# Binder replacements against a Neisseriaceae XAC2610-related protein

Target, the XAC2610-related protein: MKSFTLFALCLTAVSFANAKPARPFPYQVETIMGQDNDYAIKITHRPSGKVQIINDLAAFNAKELDLITLHDYNGDGYPDIAATDIGSYSLNGTNLYLYQPQTGQFAEANGIENMGQIEADGKGCIRVSYRINSRDYNEDRYCWEKDHWQTARKR

Starting binder: MEYIQLISLVFKKEGDKPIAIVKYKTNKGKKFEKEISLEEALKIRKNKDLFFAFWDRLQAELNEKAK

A model of the two together, with the target as the first chain:
Amino acid sequence: MKSFTLFALCLTAVSFANAKPARPFPYQVETIMGQDNDYAIKITHRPSGKVQIINDLAAFNAKELDLITLHDYNGDGYPDIAATDIGSYSLNGTNLYLYQPQTGQFAEANGIENMGQIEADGKGCIRVSYRINSRDYNEDRYCWEKDHWQTARKR
Amino acid sequence: MEYIQLISLVFKKEGDKPIAIVKYKTNKGKKFEKEISLEEALKIRKNKDLFFAFWDRLQAELNEKAK
């Protein structure tokens, strides 16, 4: 247990001169090989040692995995985990797991209709790019609304 | 109209025989699995033209089932 403001040593003026601390991310994120040569994501909460395993990744090219990106995709101030299959010819599939501060878990959220490459597109919004056949692409945009991704107008 | 989104290519053994499973879905959310030979799986991983030809065949199979 650490209260960062309390460690300011009772020097009240000292705490107030400090910039707001960066939001901590006390997790180790790593890709592991699960059963049947399927990739999984192992998330370890460093202070407690608690582990979350996320299976069934979208990973068409399992040998070359996976750009792990930590970013606040839904705009709630907590970093989220994106794992992208960058070896895929179809289009790099992104597995997006949002941090749930109430549980300390990472989870997919409802609302995204098509799998594809996911990139941040403004605060709390994402764009999803995907193939609809061997030649053609499409792109959807979503913005986070409370507990789900809501279809949004493209910019 | 329904179009395919490839999810994963998983290598398994069926008994002693190595095989591969292609997992895919449609934009309507329906999920499918298709067993392919190890040889075909390795070809589509290494060759872009063969990969897209495979995609086109899967799409054609889906279209036939919809008739």

All structures and binding effects here are computed predictions, not measurements.

## The helices and strand 1

The first mutant changes binder Arg45 to Tyr and Asp56 to Leu. Arg45, in helix 1, grazes target residues 61–63 and Tyr89; Asp56, in helix 2, hydrogen-bonds to target Ser134. The pair probably impairs binding severely. No reliable pose emerges. Leucine's side chain cannot hydrogen-bond, but either replacement could be responsible.

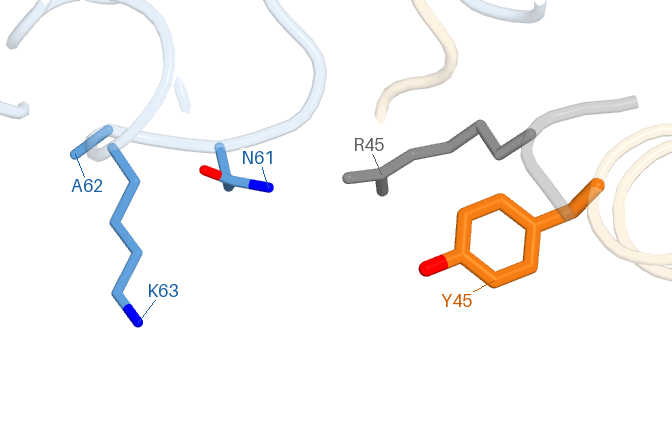
Arg45 to Tyr near target Asn61, Ala62 and Lys63, with the old side chain gray, the new orange and the target blue. These views use one predicted model apiece and draw its polar contacts as dashes; some don't hold up in repeat predictions, and the text doesn't count them.

Next come Leu6 to Phe and Ser8 to Ile in strand 1. Leu6 rests on target Phe60, which Ser8 only brushes. Predicted annotation: affinity-enhancing. The binder shifts, putting Phe6 against target Asp85 and Gly87, and Ile8 against Asn37, Ala58 and Phe60. The larger nonpolar groups likely fill this surface better. This mutant becomes the template, the basis for further replacements.

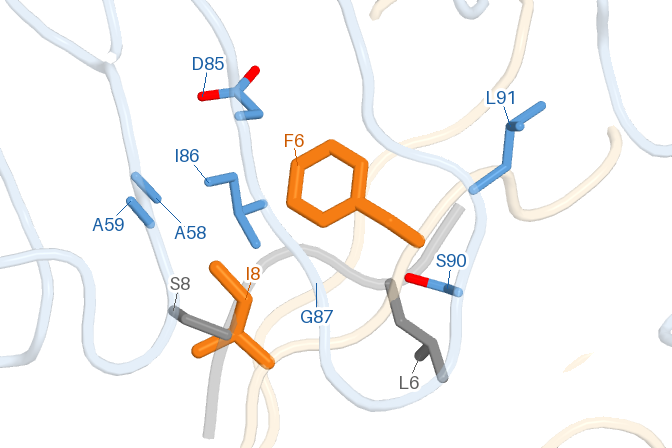
Leu6 to Phe and Ser8 to Ile, old binder overlaid on the new pose, near target Ala58, Asp85 and Gly87.

Phe51, in helix 2, lies against target Ser88 and Tyr89. Changing Phe51 to Met has a neutral predicted influence on binding. Methionine keeps the Tyr89 contact, so a ring seems dispensable here. The template stays.

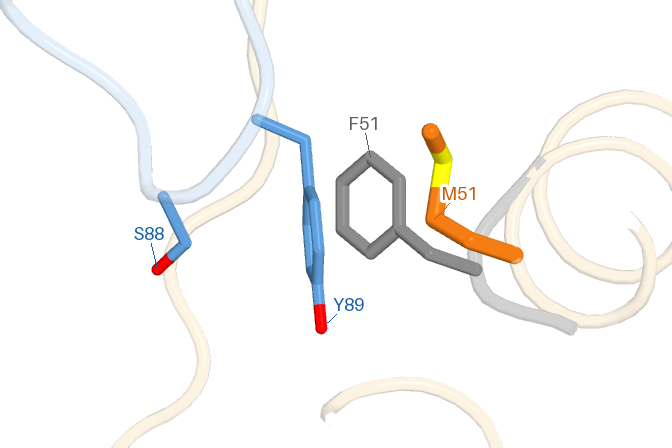
Phe51 to Met beside target Ser88 and Tyr89.

Another mutant pairs Phe51 to Trp with Ile4 to Asp, at a loop position that skims target Arg131. This variant is predicted to lose much of its affinity. Trp51 touches target Tyr89 and hydrogen-bonds to the Ser88 backbone, while Asp4 forms no salt bridge. These contacts leave the drop unexplained.

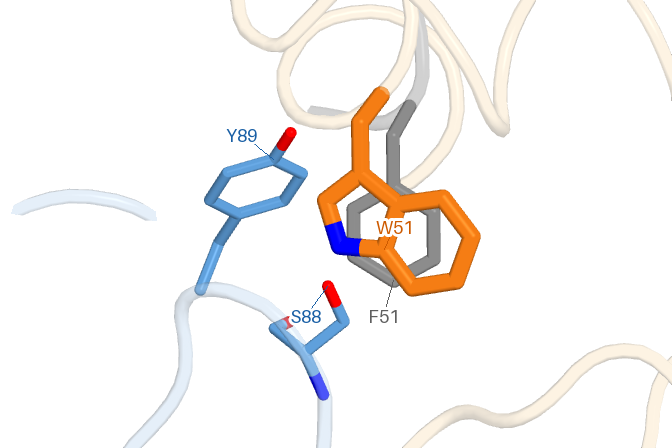
Phe51 to Trp beside target Ser88 and Tyr89.

Ile8 to Met alters the residue touching target Asn37, Ala58 and Phe60. It probably impairs binding. Only the Phe60 contact survives, suggesting that branched isoleucine fits better than a flexible, unbranched chain.

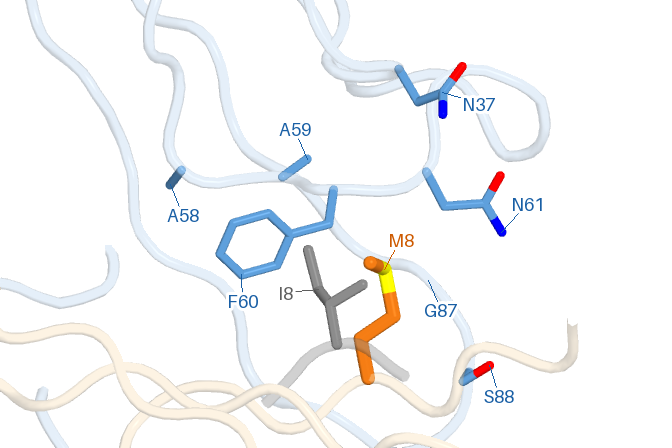
Ile8 to Met near target Asn37, Ala58 and Phe60.

## The N-terminal segment and its partners

Tyr3 to Trp comes with Asp56 to His. Tyr3, in a loop, leans on target Ile132; binder Asp56 hydrogen-bonds to target Ser134 and forms a salt bridge with Arg135. Predicted annotation: strongly affinity-reducing. The pose is uncertain. Losing the negative charge may matter, as may tryptophan's bulk.

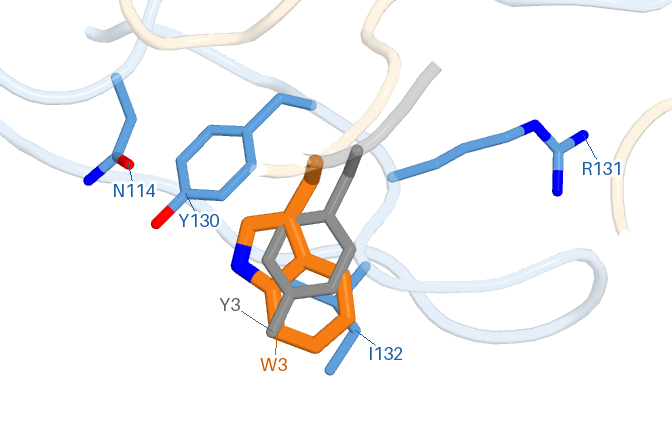
Tyr3 to Trp near target Tyr130, Arg131 and Ile132.

Gln5 to Lys joins Asp56 to Ser, again replacing the partner of target Ser134 and Arg135. Gln5, in strand 1, contacts target Tyr130 and Arg131 and hydrogen-bonds to the latter's backbone. Together they are predicted to disfavor binding heavily. Again no dependable pose appears. Binder Asp56 is a common suspect, though never replaced alone.

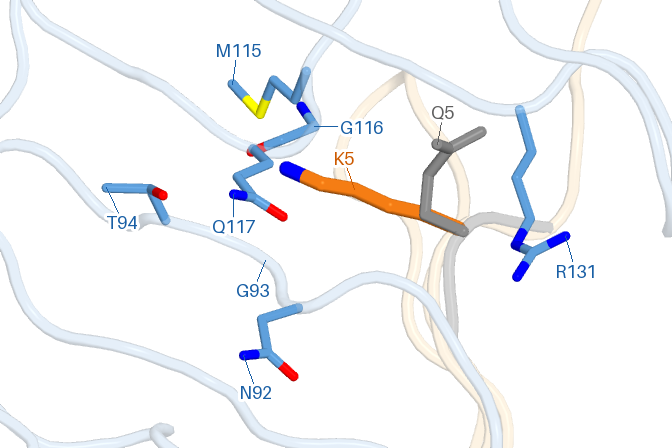
Gln5 to Lys, overlaid on the template's pose, near target Met115, Gly116 and Arg131.

A triple mutant combines Ile4 to Trp, Asn27 to Ile and Trp55 to Ser. Ile4 skims target Arg131, loop residue Asn27 hydrogen-bonds to target Asn114 and Met115, and Trp55 in helix 2 covers target Ser90, Arg131 and Ser134. The variant loses considerable predicted affinity. Trp4 reaches Arg131, but Ile27 drops the Asn114 hydrogen bond and Ser55 makes no lasting contact. Removing the large ring plausibly contributes.

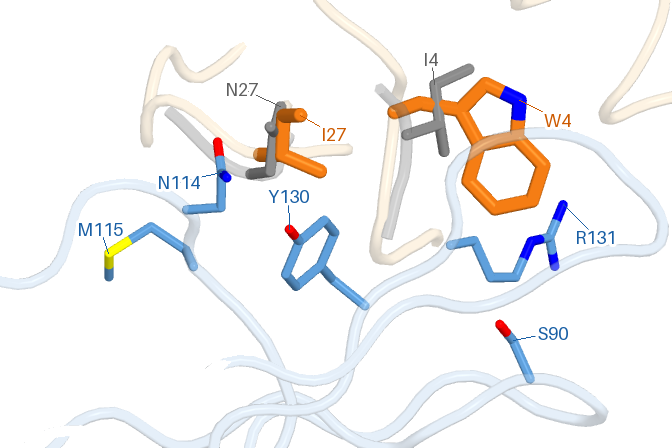
Ile4 to Trp and Asn27 to Ile near target Asn114, Met115 and Arg131.

Gln5 to Pro, alone, replaces the contact with target Tyr130 and Arg131. It probably impairs binding severely. Pro5 hardly reaches either, and binder Phe6 leaves target Asp85 and Gly87. Proline lacks both glutamine's side-chain amide and a backbone NH, and likely distorts the strand.

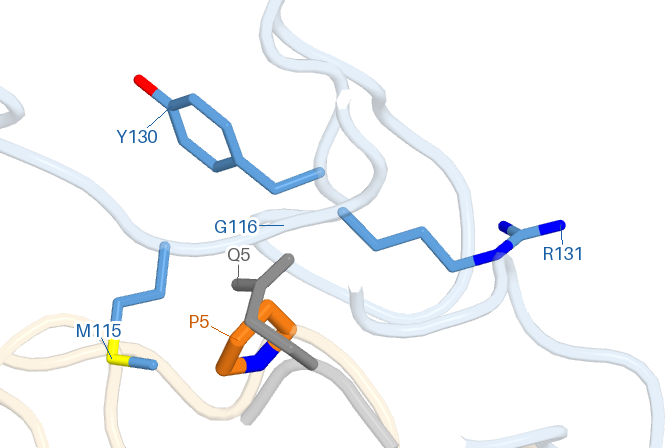
Gln5 to Pro near target Met115, Tyr130 and Arg131.

## The binder's sheet

Lys12 to Arg and Lys23 to Glu affect strands 1 and 2, where the lysines form salt bridges with target Asp36 and Asp38, respectively. Predicted annotation: strongly affinity-reducing. Neither new residue holds a contact, and the binder moves. Glutamate beside these aspartates is likely repelled, although the arginine's share is unknown.

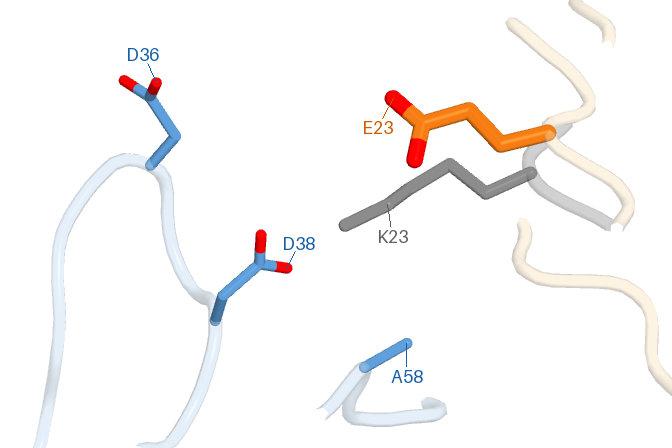
Lys23 to Glu near target Asp36, Asp38 and Ala58.

Strand 1 next receives Phe6 to Val, Ile7 to Arg and Val10 to Ile. Phe6 contacts target Asp85 and Gly87, Ile7 pairs backbones with target Ser88, and Val10 touches target Asp36. The set is expected to disfavor binding strongly. All three now only graze the target, and the backbone pairing disappears, suggesting a poorly seated strand.

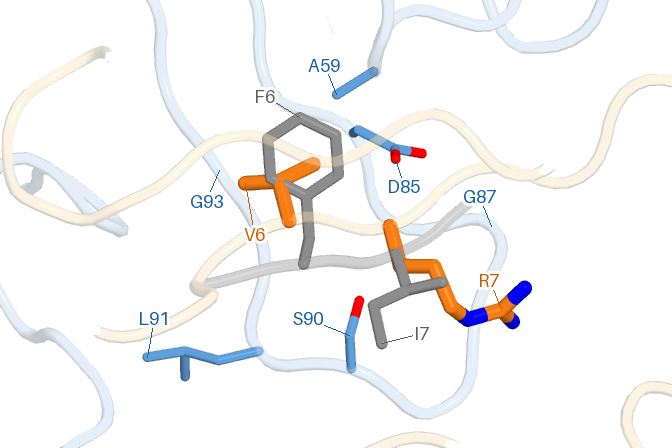
Phe6 to Val and Ile7 to Arg near target Asp85, Gly87 and Ser90.

## The helices and loops

Arg45 hydrogen-bonds through its backbone to target Tyr89. The Arg45 to Gln variant gains predicted affinity. That bond persists, while binder Leu9 and Ile44 add backbone hydrogen bonds to target Ser88 and Tyr89, respectively. Any benefit seems indirect, since glutamine adds no contact itself. This is the new template.

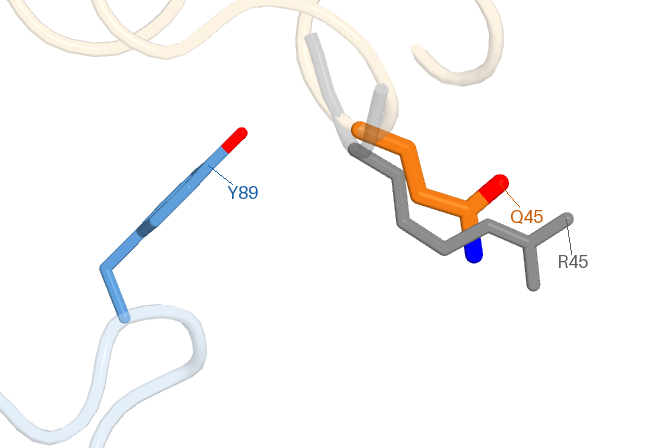
Arg45 to Gln beside target Tyr89.

Tyr3 to Lys, Lys12 to Gln and Phe52 to Asp follow. Tyr3 contacts target residues 130–132, Lys12 pairs with target Asp36, and Phe52 in helix 2 touches target Ser134 and Arg135. The combination probably impairs binding. Asp52 gains a salt bridge to Arg135 and a hydrogen bond to Ser134, but Lys3 loses contact and Gln12 has no salt bridge. The losses apparently outweigh the gains.

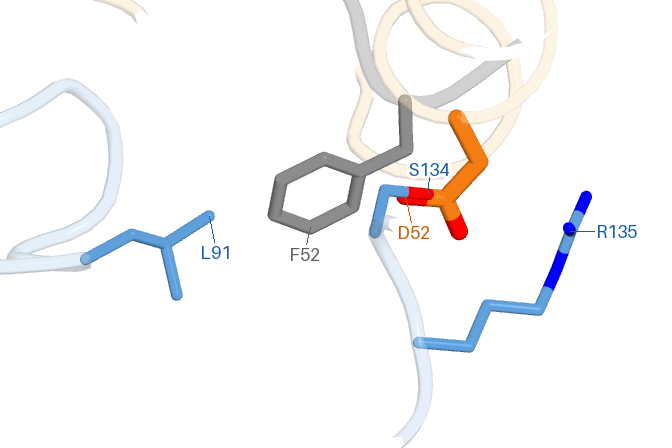
Phe52 to Asp near target Leu91, Ser134 and Arg135.

Asn27 to Tyr accompanies Phe51 to Trp. Asn27 hydrogen-bonds to target Asn114 and Met115; Phe51 meets target Ser88 and Tyr89. Predicted annotation: affinity-reducing. Trp51 keeps its neighbors. Tyr27 trades both hydrogen bonds for contacts with target Tyr130 and Arg131, which binder Gln5 loses. Competition for that spot is plausible, though Trp51 may also contribute.

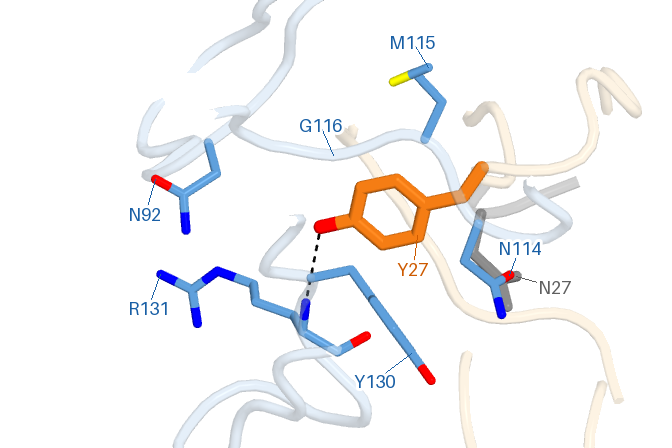
Asn27 to Tyr near target Asn114, Met115, Tyr130 and Arg131.

Then come Met1 to Arg, Tyr3 to Val and Trp55 to Tyr. Met1 has no stable contact, Tyr3 meets target residues 130–132, and Trp55 covers target Leu91, Arg131 and Ser134. The trio is predicted to favor binding. Arg1 hydrogen-bonds to the target's Ile132 backbone, Val3 retains Arg131 and Ile132, and Tyr55 adds target Asn133 to the ring's contacts. A closer fit around this target loop seems likely, though credit cannot be divided. All three enter the template.

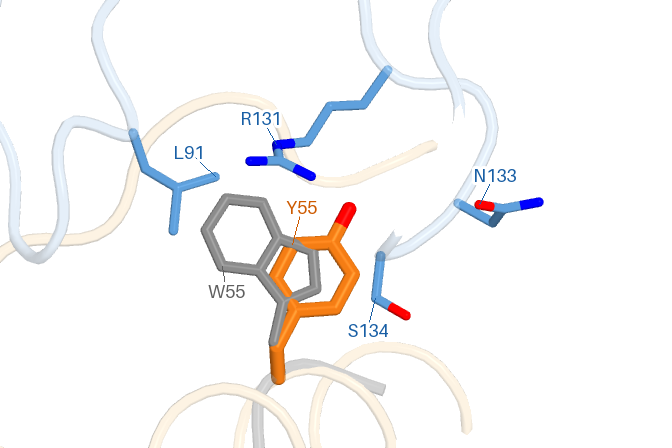
Trp55 to Tyr near target Leu91, Arg131, Asn133 and Ser134.

Leu42, in helix 1, has no consistent target contact. The Leu42 to Gln variant loses predicted affinity. Gln42 makes none either, yet binder Lys25 and Lys31 lose polar bonds to target Asp56. The cause is unclear; a polar residue may disturb the binder's own packing.

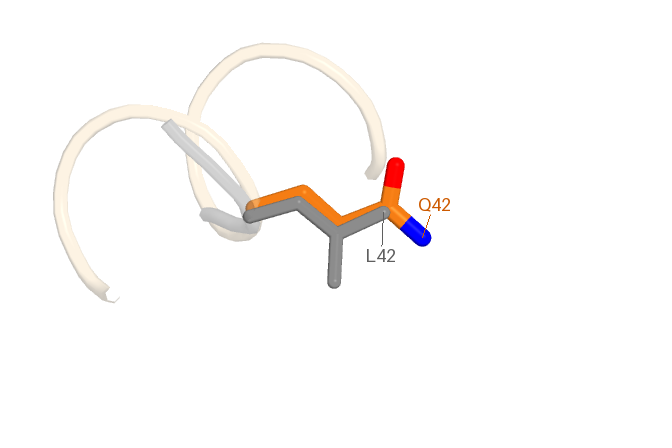
Leu42 to Gln, with no target residue close enough to show.

Lys48 to Val changes a helix 2 residue that lies against target Tyr89 and hydrogen-bonds to it through the backbone. It probably impairs binding severely. Val48 still touches Tyr89 but loses the bond, perhaps because beta-branched valine suits helices poorly.

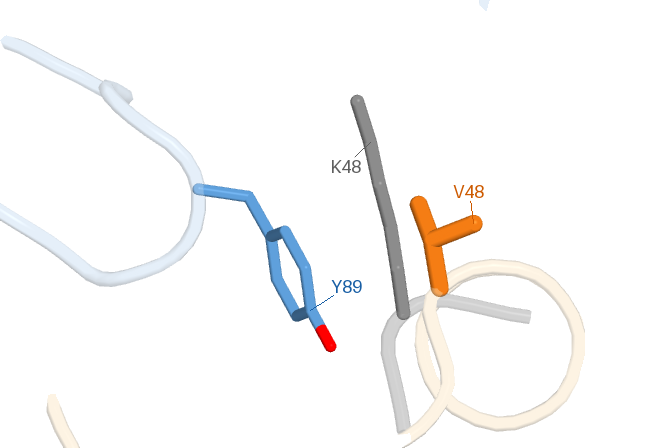
Lys48 to Val beside target Tyr89.

## The interface as a whole

The best design carries Arg1, Val3, Phe6, Ile8, Gln45 and Tyr55. It is predicted to bind far better than the starting binder, with a confidently modelled interface.

Final binder: REVIQFIILVFKKEGDKPIAIVKYKTNKGKKFEKEISLEEALKIQKNKDLFFAFYDRLQAELNEKAK

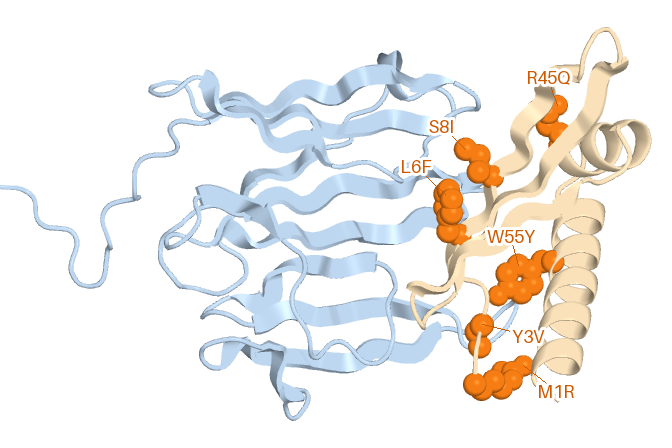
The final complex, target pale blue and binder pale orange, with side chains that differ from the start as orange spheres.

The predictions favor a first strand that pairs with target Ser88 through Ile7, flanked by Phe6 over target Asp85–Gly87 and branched Ile8 at target Phe60. The binder's lysines supply positive charge: Lys12, Lys23, Lys25 and Lys31 meet target Asp36, Asp38, Asp85 and Asp56, respectively.

Target Tyr89 takes backbone hydrogen bonds from binder positions 44, 45, 47 and 48, with Gln preferred over Arg at 45, and packs against Phe or Met at 51. Around target residues 130–134, the models favor binder Arg1, Val3, Gln5, an aromatic ring at 55 and Asp56, while Asn27 hydrogen-bonds to target Asn114 and Met115. Much of this rests on combined replacements.

Single replacements argue against Pro5, Met8, Gln42 and Val48. Combined ones suggest also avoiding negative charge at 23, a small side chain at 55, Trp at 51 and the loss of binder Asn27 or Asp56.